# Designing a minibinder against an S-protein homolog from Acereae

A methionine marks the middle of this site, offering a flexible, greasy side chain on a surface made mostly of β-strands. The target is an S-protein homolog from Acereae, and the binder is a 63-residue miniprotein with two helices joined by a loop.

Target sequence: MDLGLTFKSFLVILVMTSICKATMGFHFSGKTTIVIENSFHSNANYLYLHCSSKDNNIGEHWLAAGQTIMWSFRENAFSTTLYHCYAQWGNKIKRFNAYEFHGTTKSCCPDQGRVTWYLGDSGLRAVQTVPKNNSPAIELINLNWDDHRLSTTLRPKHKSHNKNVDELPQAPV

Starting binder: SEAERLREQIEELFERLEERYDRRVEENRRRGENRPVIVSFTPDEQARLRELRRRLAEAEAAA

Modelled complex:
């Protein structure tokens, strides 16, 4: 028998919370994974990256081409989790939300949810990787880089912003 | 299909990365450290990922 909308909503919520408690012990919202990759084709610059949420500061990172950072957290169904990032590669800059509660992967099941950001020549692209049942990655958002040159002209220093070279160790040439 | 097979192999690399993350978190916990954990692909994994992506692009263009 069709359970009507209100019954169906009740049943879905009850089943989802029970299954999550039973299968994962304490984890109601499951685990969410964020991956950010330097997808530039050149090593002319490191990709500077700093991400944080209200409760978790991922820290500053400098990625060579092809390198990634990855971290995980638990998404609480009642809390608003937001990871905000600042990225810079040479004159390309962007402030973006790497994860937002209302627009991100929703994992209701034991499969891991993963959002991967590709930061490269064509922009910043986020995809969701679904479980390995022959599903292609789903594009979530595609952003364009901004140009930071205009924001640094106020202090006419010799681009000291680009001279902060205490980042990742440079590979020997 | 070839594209589906290549996507599965790429997924396996990411699963390996996630397993490495989990091991690092556990190691930090056992040592009493509270530093943020970050993992990256090894150079060999990066090279393999590049090649898989190249093949996937070719497979998708041929479709």
């Amino acid at each position: 028998m069709d359970l009507g909308l209100t019954f169906k909503s009740f049943l879905v919520i009850l089943v989802m919370t029970s299954i999550c408690k039973a299968t994962m012990g304490f984890h109601f919202s499951g685990k969410t994974t964020i991956v950010i990759e330097n997808s530039f084709h050149s090593n002319a610059n490191y990709l500077y990256l700093h991400c944080s949420s209200k409760d978790n500061n991922i820290g500053e990172h400098w990625l060579a081409a092809g390198q990634t950072i990855m971290w995980s957290f638990r998404e609480n169904a009642f809390s608003t989790t937001l990871y905000h990032c600042y990225a810079q590669w040479g004159n390309k800059i962007k402030r973006f939300n790497a994860y937002e509660f209302h627009g991100t992967t929703k994992s209701c099941c034991p499969d891991q949810g993963r959002v991967t950001w590709y930061l490269g020549d064509s922009g910043l692209r986020a995809v969701q990787t679904v479980p390995k049942n022959n599903s292609p990655a789903i594009e979530l958002i595609n952003l364009n880089w901004d140009d930071h040159r205009l924001s640094t002209t106020l202090r006419p220093k010799h681009k000291s912003h680009n001279k902060n070279v205490d980042e990742l160790p440079q590979a020997p040439v | 299909s070839e594209a589906e097979r290549l996507r599965e192999q790429i997924e396996e690399l990411f699963e390996r990365l996630e397993e490495r993350y989990d091991r690092r978190v556990e190691e930090n916990r056992r040592r009493g450290e509270n530093r943020p954990v970050i993992v990256s692909f090894t150079p060999d994994e990066q090279a393999r990922l590049r090649e898989l992506r190249r093949r996937l692009a070719e497979a998708e263009a041929a479709a």

All structures and binding effects described here come from prediction, and none from a laboratory test.

The methionine is the target's Met70. In the starting model, the binder's Leu17, Glu18, Tyr21 and Val39 gather around it. Helix 1 also forms salt bridges with target Lys31 and Arg114, the loop runs along target Thr68 to Met70, and helix 2 reaches target Gln67, Glu37 and Tyr118. Each variant is built on the baseline, the best design so far, and compared with it. Edited residues always belong to the binder.

## Helix 1 on the strand surface

Tyr21 to Lys appears to compromise binding in the prediction. The tyrosine lies against target Met70, Trp71 and Ser72 and hydrogen bonds to the Ser72 backbone. With lysine, the model cannot place the binder reliably. A flexible, charged side chain probably makes a poor cover for this patch, particularly with target Lys31 nearby.

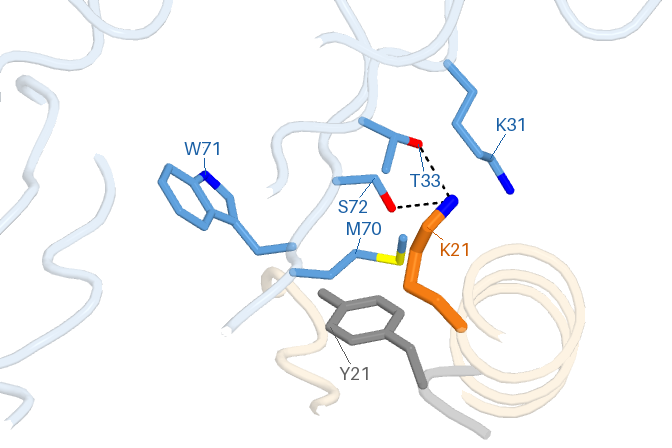
Tyr21 to Lys near Met70, Trp71 and Ser72, with the old side chain in gray, the new one in orange and target residues in blue. These views use one predicted model apiece and draw its polar contacts as dashes; the text counts only contacts that most of the models share.

Our calculations indicate that Glu11 to His with Glu15 to Gln is about neutral toward complex formation. Position 11 gives up its salt bridge with target Arg114, and the histidine instead rests against target Pro131 and hydrogen bonds to its backbone. Position 15 loses only a faint touch on target Lys132, while binder Phe41 gains a backbone hydrogen bond to target Thr68. The gains may offset the lost charge pair, and the baseline stays.

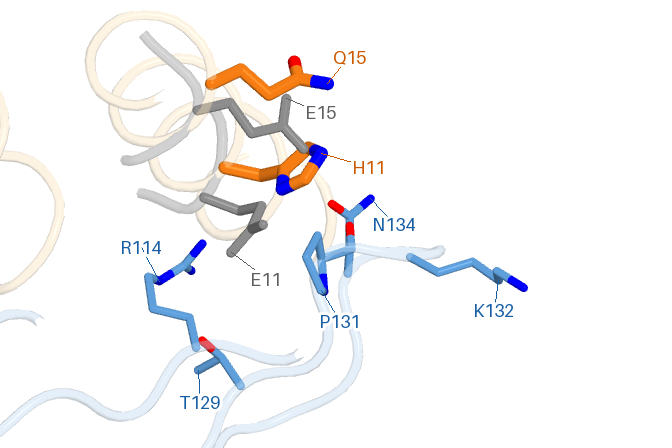
Glu11 to His and Glu15 to Gln, with target Arg114, Pro131 and Lys132.

## The charged partners and the strand beside the loop

With Asp22 to Gln and Gln46 to Ile, predicted binding comes out weaker than for the baseline. Neutral Gln22 only grazes target Lys31, where the aspartate forms a salt bridge. In helix 2, Ile46 keeps the contact with target Gln67 and adds Gly66. Binder Ile38 and Arg50 also pick up contacts, so the lost salt bridge is the likelier cost, though the edits are not separated.

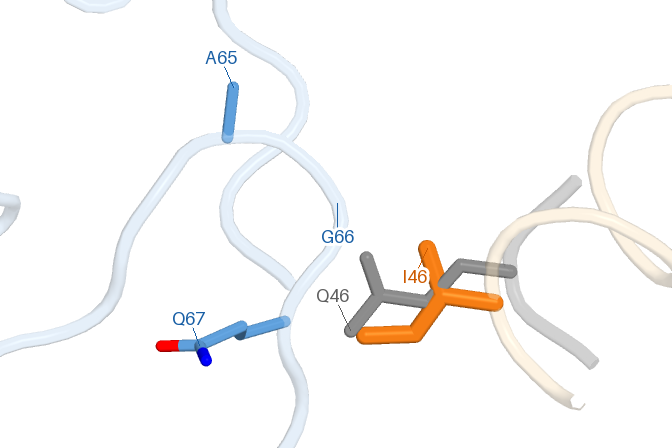
Gln46 to Ile beside target Ala65, Gly66 and Gln67.

The next variant combines Phe14 to Glu with Ser40 to His, and the computed verdict is a severely impaired binder. In the baseline, Phe14 leans on target Val35 and Arg114, and Ser40 hydrogen bonds to the backbone of target Thr68. The variant has no dependable bound model. Either a charge against the valine or a ring in place of the small serine could be responsible.

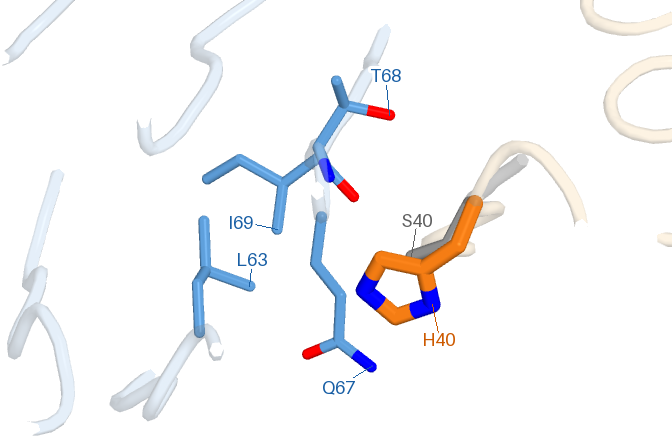
Ser40 to His near target Gln67, Thr68 and Ile69.

Phe14 to Asn with Asp22 to Leu appears to compromise predicted binding badly, and again the binder's placement is uncertain. The pair puts a small polar group where a ring covers target Val35, and a hydrocarbon where an acid meets target Lys31. Both look like chemical mismatches, but their shares of the loss are unknown.

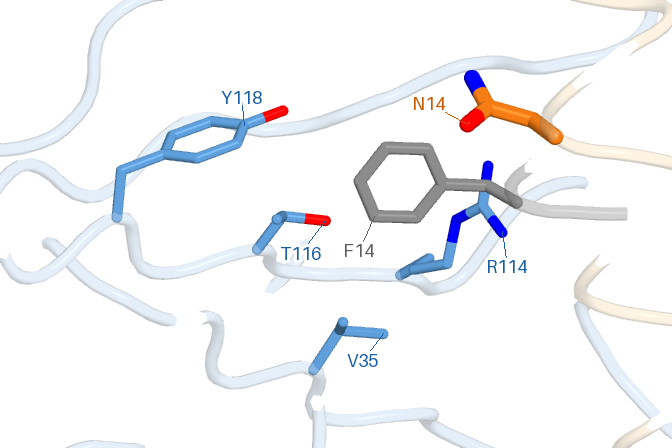
Phe14 to Asn, with target Val35, Arg114 and Tyr118.

Our calculations indicate that Arg7 to Tyr with Ile38 to Met disfavors complex formation. Arg7 rests on target Pro136, whereas the tyrosine only brushes it and Asn134. In the loop, Met38 meets target His61 and Ile69 just as isoleucine does, and binder Arg53 loses its packing against target Tyr118. Looser contact at the start of helix 1 or a more flexible side chain at 38 could contribute.

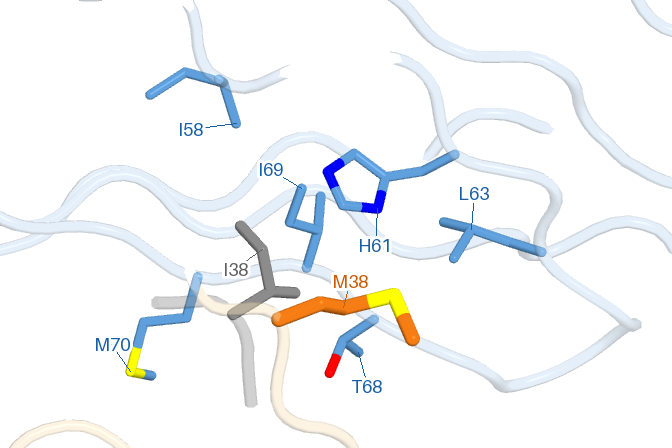
Ile38 to Met among target Ile58, His61 and Ile69.

With Asp22 to Tyr and Val39 to Leu, predicted binding comes out far weaker. No trustworthy complex emerges, so only the old contacts can be read: the Asp22 salt bridge to target Lys31, and Val39 against target Met70. Valine branches at its β-carbon and favors an extended backbone, so leucine may suit this stretch of loop less well.

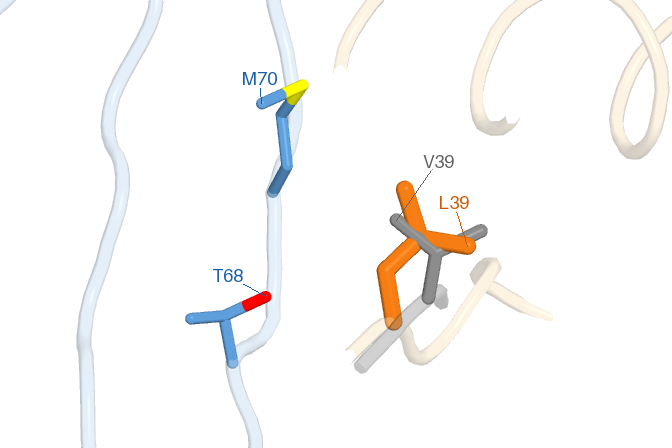
Val39 to Leu beside target Thr68 and Met70.

For Glu4 to Asp with Asp22 to His, the computed verdict is a much poorer binder, with no settled position on the target. Glu4 hardly reaches target Asn134, and its replacement keeps the charge. Suspicion therefore falls on His22, which cannot supply the negative charge that pairs with target Lys31.

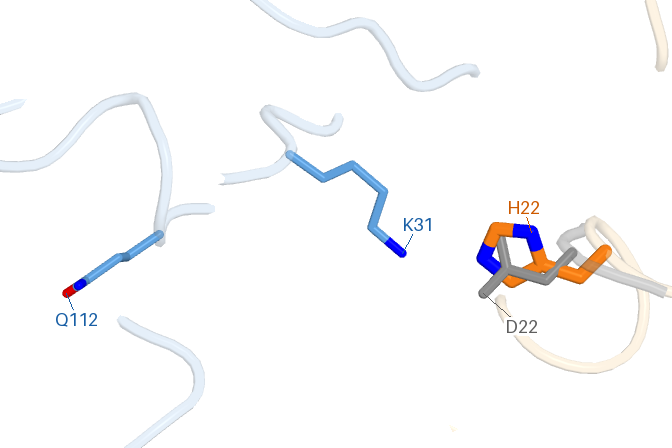
Asp22 to His near target Lys31 and Gln112.

Ser40 to Gln with Arg53 to Phe appears to weaken predicted binding sharply, leaving the bound arrangement unresolved. In the baseline, Arg53 forms a salt bridge with target Glu37 and both hydrogen bonds to and lies against target Tyr118. Phenylalanine could offer only the packing. Glutamine, meanwhile, may be too long to reproduce the serine's hydrogen bond to the target Thr68 backbone.

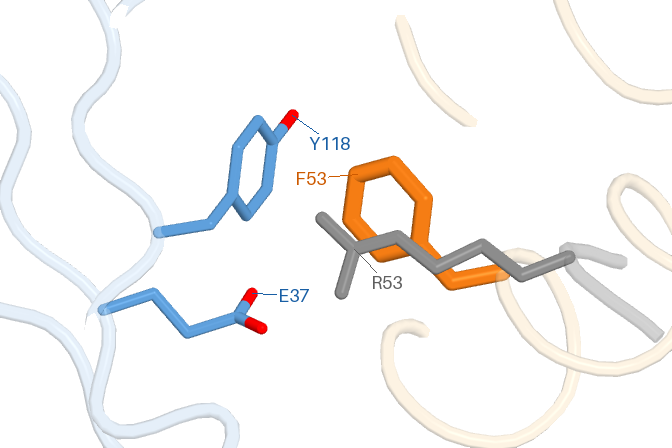
Arg53 to Phe beside target Glu37 and Tyr118.

Our calculations indicate that Glu18 to Lys with Asp22 to Tyr disfavors the complex. Lys18 still lies against target Met70 but cannot form the salt bridge with target Arg114. Tyr22 trades its bridge to target Lys31 for a hydrogen bond to Ser72, which apparently does not repay the loss of charge complementarity. Because Tyr22 is compatible with a bound model here, Leu39 probably contributes to the larger drop in the earlier Tyr22 variant. The starting design remains the baseline.

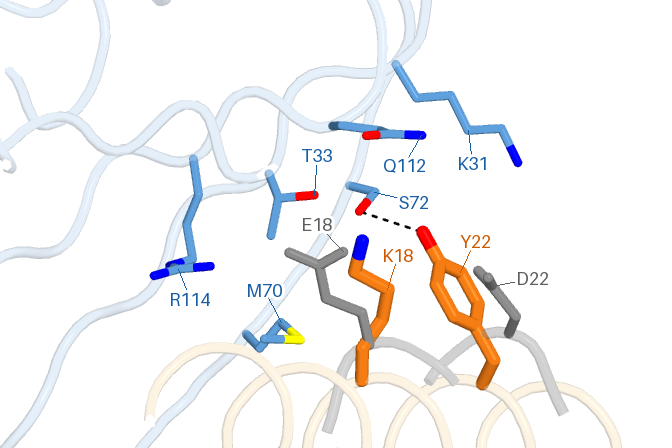
Glu18 to Lys and Asp22 to Tyr, with target Lys31, Met70, Ser72 and Arg114.

## The loop and the tail of helix 2

With Pro36 to Gln, predicted binding comes out stronger than for the baseline. Proline only skims target Asn57 and Ile58, while glutamine settles against Ile58. Binder Ile38 now reaches that residue too, and binder Phe41 gains a backbone hydrogen bond to target Thr68. Removing the proline ring may free the loop to lie closer along the target. Gln36 is carried forward.

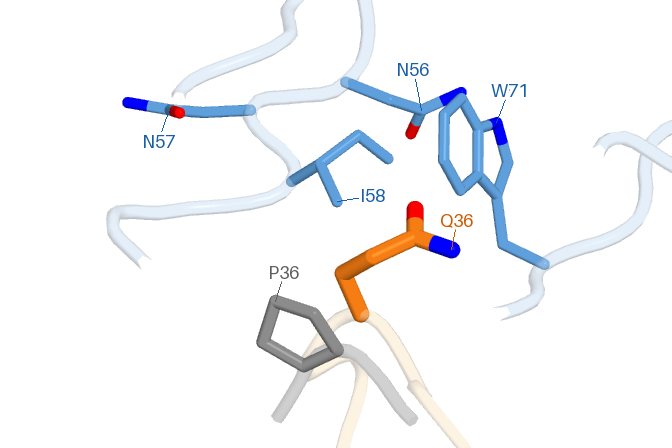
Pro36 to Gln near target Asn56, Asn57, Ile58 and Trp71.

For Glu58 to Ala, the computed verdict is an equivalent binder. Neither side chain, late in helix 2, makes lasting contact with the target, which fits the lack of effect. A distant hydrogen bond from binder Arg7 to the target Asn134 backbone disappears at no evident cost. The edit is not kept.

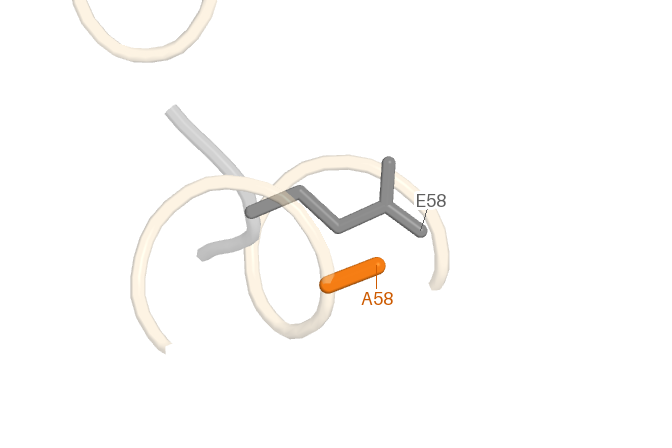
Glu58 to Ala on the binder, with no target residue close enough to be drawn.

Ile38 to Tyr appears to reduce predicted binding. Isoleucine touches target Ile58, His61 and Ile69, and tyrosine keeps His61 and Ile69 but loses Ile58. The Arg7 hydrogen bond goes too, although the previous variant tolerates that. A long, flat ring seems to fit this cluster less well than a compact branched side chain.

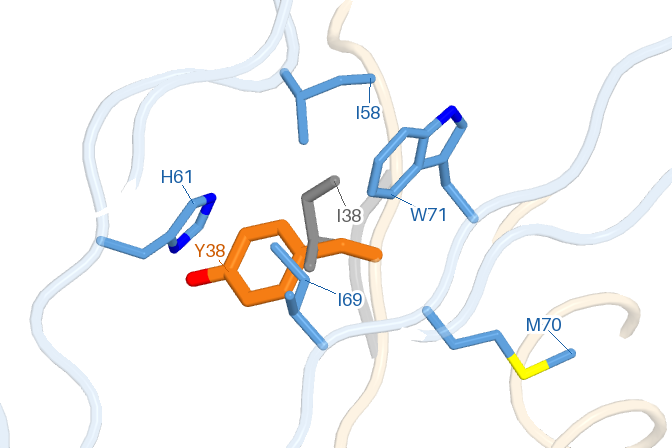
Ile38 to Tyr among target Ile58, His61 and Ile69.

Our calculations indicate that Ile38 to Leu strongly disfavors complex formation. Leucine keeps target Ile58 and His61 but exchanges Ile69 for Trp71, and the Arg7 hydrogen bond is again absent. These shifts alone hardly explain so large a drop. Since leucine and isoleucine are isomers, shape is the likely issue: β-branching may both direct the side chain toward Ile69 and keep the loop extended.

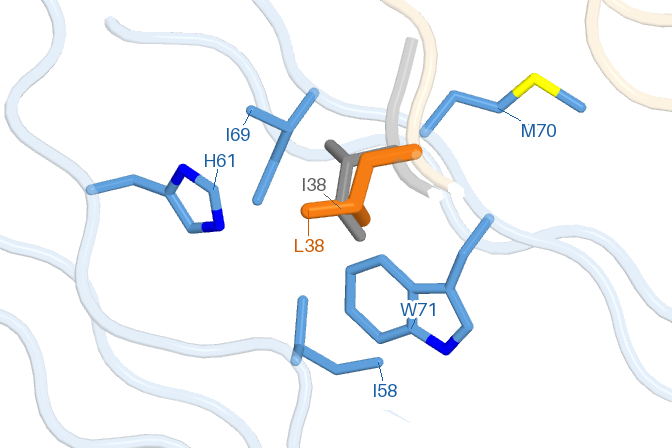
Ile38 to Leu, with target Ile58, His61, Ile69 and Trp71.

## Around the Met70 strand

With Tyr21 to Leu and Val25 to Thr, predicted binding comes out far stronger than for the baseline. Leucine keeps the contacts with target Met70, Trp71 and Ser72, without the tyrosine's hydrogen bond. Position 25 stays clear of the target before and after. Binder Glu18 gains a salt bridge with target Lys31 and a hydrogen bond to Thr33, and binder Gln36 reaches target Trp71. Binder Arg7 lets go of target Asn134 and Pro136, and binder Phe14 leaves target Val35.

A smaller nonpolar residue at 21 may let helix 1 seat better, which also fits the poor result with charged lysine. A contribution from Thr25 cannot be excluded, and both edits enter the baseline.

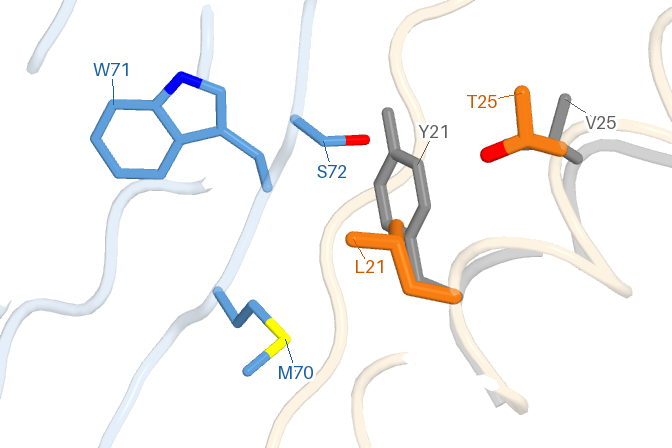
Tyr21 to Leu and Val25 to Thr, with target Met70, Trp71 and Ser72.

For Ile38 to Val with Gln46 to Leu, the computed verdict is an improved binder. In the current baseline Ile38 touches target Ile58 and Ile69; valine holds both, recovers His61 and preserves β-branching. Leu46 replaces a hydrogen bond to the target Gly66 backbone with packing against Gly66, while staying on Gln67. Binder Phe41 and Arg50 add hydrogen bonds to target Gln67 and the Ala65 backbone, respectively.

Ile46 makes the same contacts in the weaker Gln22 variant, so a nonpolar residue here does not guarantee a gain. Both edits are kept, and the credit belongs to the pair.

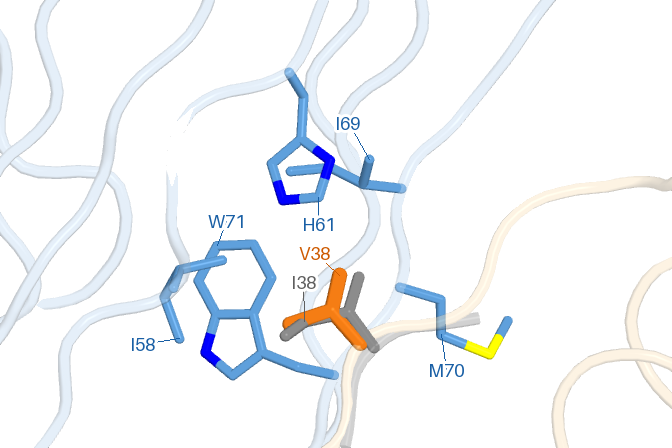
Ile38 to Val among target Ile58, His61 and Ile69.

Leu17 to Lys appears to be neutral in the prediction. Lysine maintains the contact with target Met70 and adds a hydrogen bond to Thr68, while binder Ser40 comes against target Gln67. Its hydrocarbon stem probably stands in for leucine while its amine finds a polar partner. The baseline keeps Leu17.

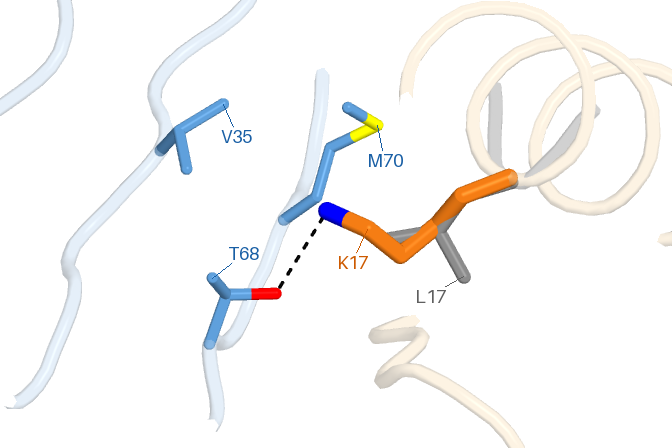
Leu17 to Lys near target Val35, Thr68 and Met70.

Our calculations indicate that Leu46 to Ala with Arg53 to Glu heavily disfavors the complex. Alanine gives up the packing against target Gly66 and Gln67 and makes only glancing contacts. Glu53 loses the salt bridge to target Glu37, which now bears the same charge, and instead meets target Tyr118 and Thr129.

The whole binder shifts. Its Phe14 moves from target Thr68 to Val35 and Arg114, its Phe41 reaches target Met70, and its Glu18 loses the Lys31 bridge and the packing against Thr33. These positions in helix 2 may together help hold helix 1 in place. Neither edit is kept.

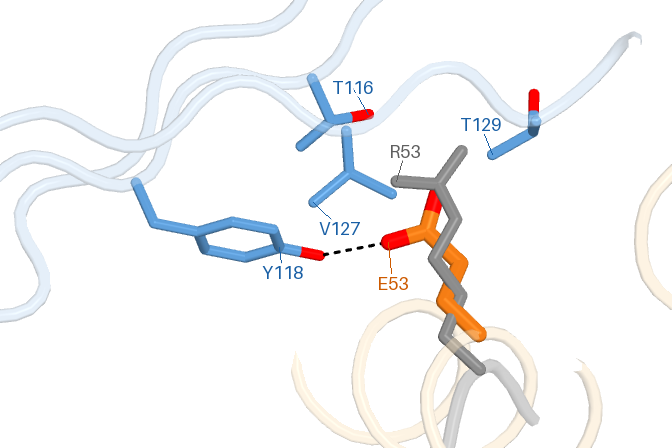
Arg53 to Glu, with the old binder laid onto the new pose, near target Tyr118 and Thr129.

## What the target asks of a binder

The best design carries Tyr21 to Leu, Val25 to Thr, Pro36 to Gln, Ile38 to Val and Gln46 to Leu. It is predicted to bind far better than the start, and its interface is modelled with confidence.

Final binder: SEAERLREQIEELFERLEERLDRRTEENRRRGENRQVVVSFTPDELARLRELRRRLAEAEAAA

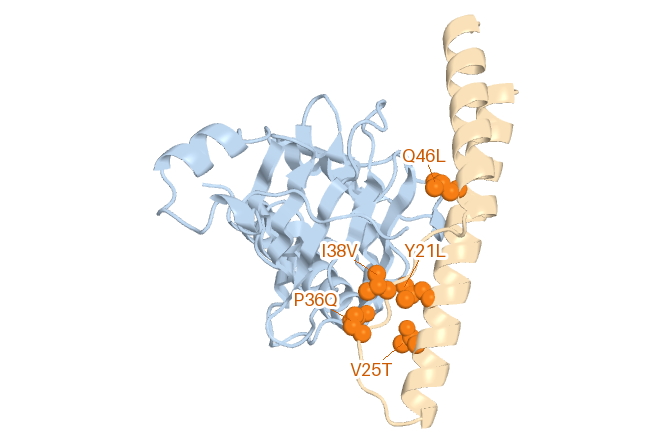
The final complex, with the target in pale blue, the binder in pale orange and the side chains that differ from the start as orange spheres.

The predictions favor hydrocarbon around target Met70, supplied by binder Leu17, Leu21 and Val39, with Phe14 nearby against target Thr68. Lysine is tolerated at 17 but disfavored at 21. Beside this patch, they favor acids at binder positions 18 and 22, facing target Lys31 and, for Glu18, Arg114 as well. Every variant lacking Asp22 fares worse, although each carries a second edit. The Glu11 salt bridge looks more replaceable.

In the loop, the models favor glutamine over proline at 36, and a compact β-branched residue at 38 against target Ile58, His61 and Ile69. Binder Val39, Ser40 and Phe41 hydrogen bond along the target strand from Gln67 to Met70, and are best left as they are on this evidence. In helix 2, the favored combination is Leu46 over target Gly66 and Gln67, Arg50 reaching the Ala65 backbone, and Arg53 opposite Glu37.

The clearest things to avoid are leucine or tyrosine at 38 and lysine at 21, each tested alone. Paired edits also argue, less directly, against a polar residue at 14, more bulk at 39 or 40, and removing the charges at 18, 22 or 53.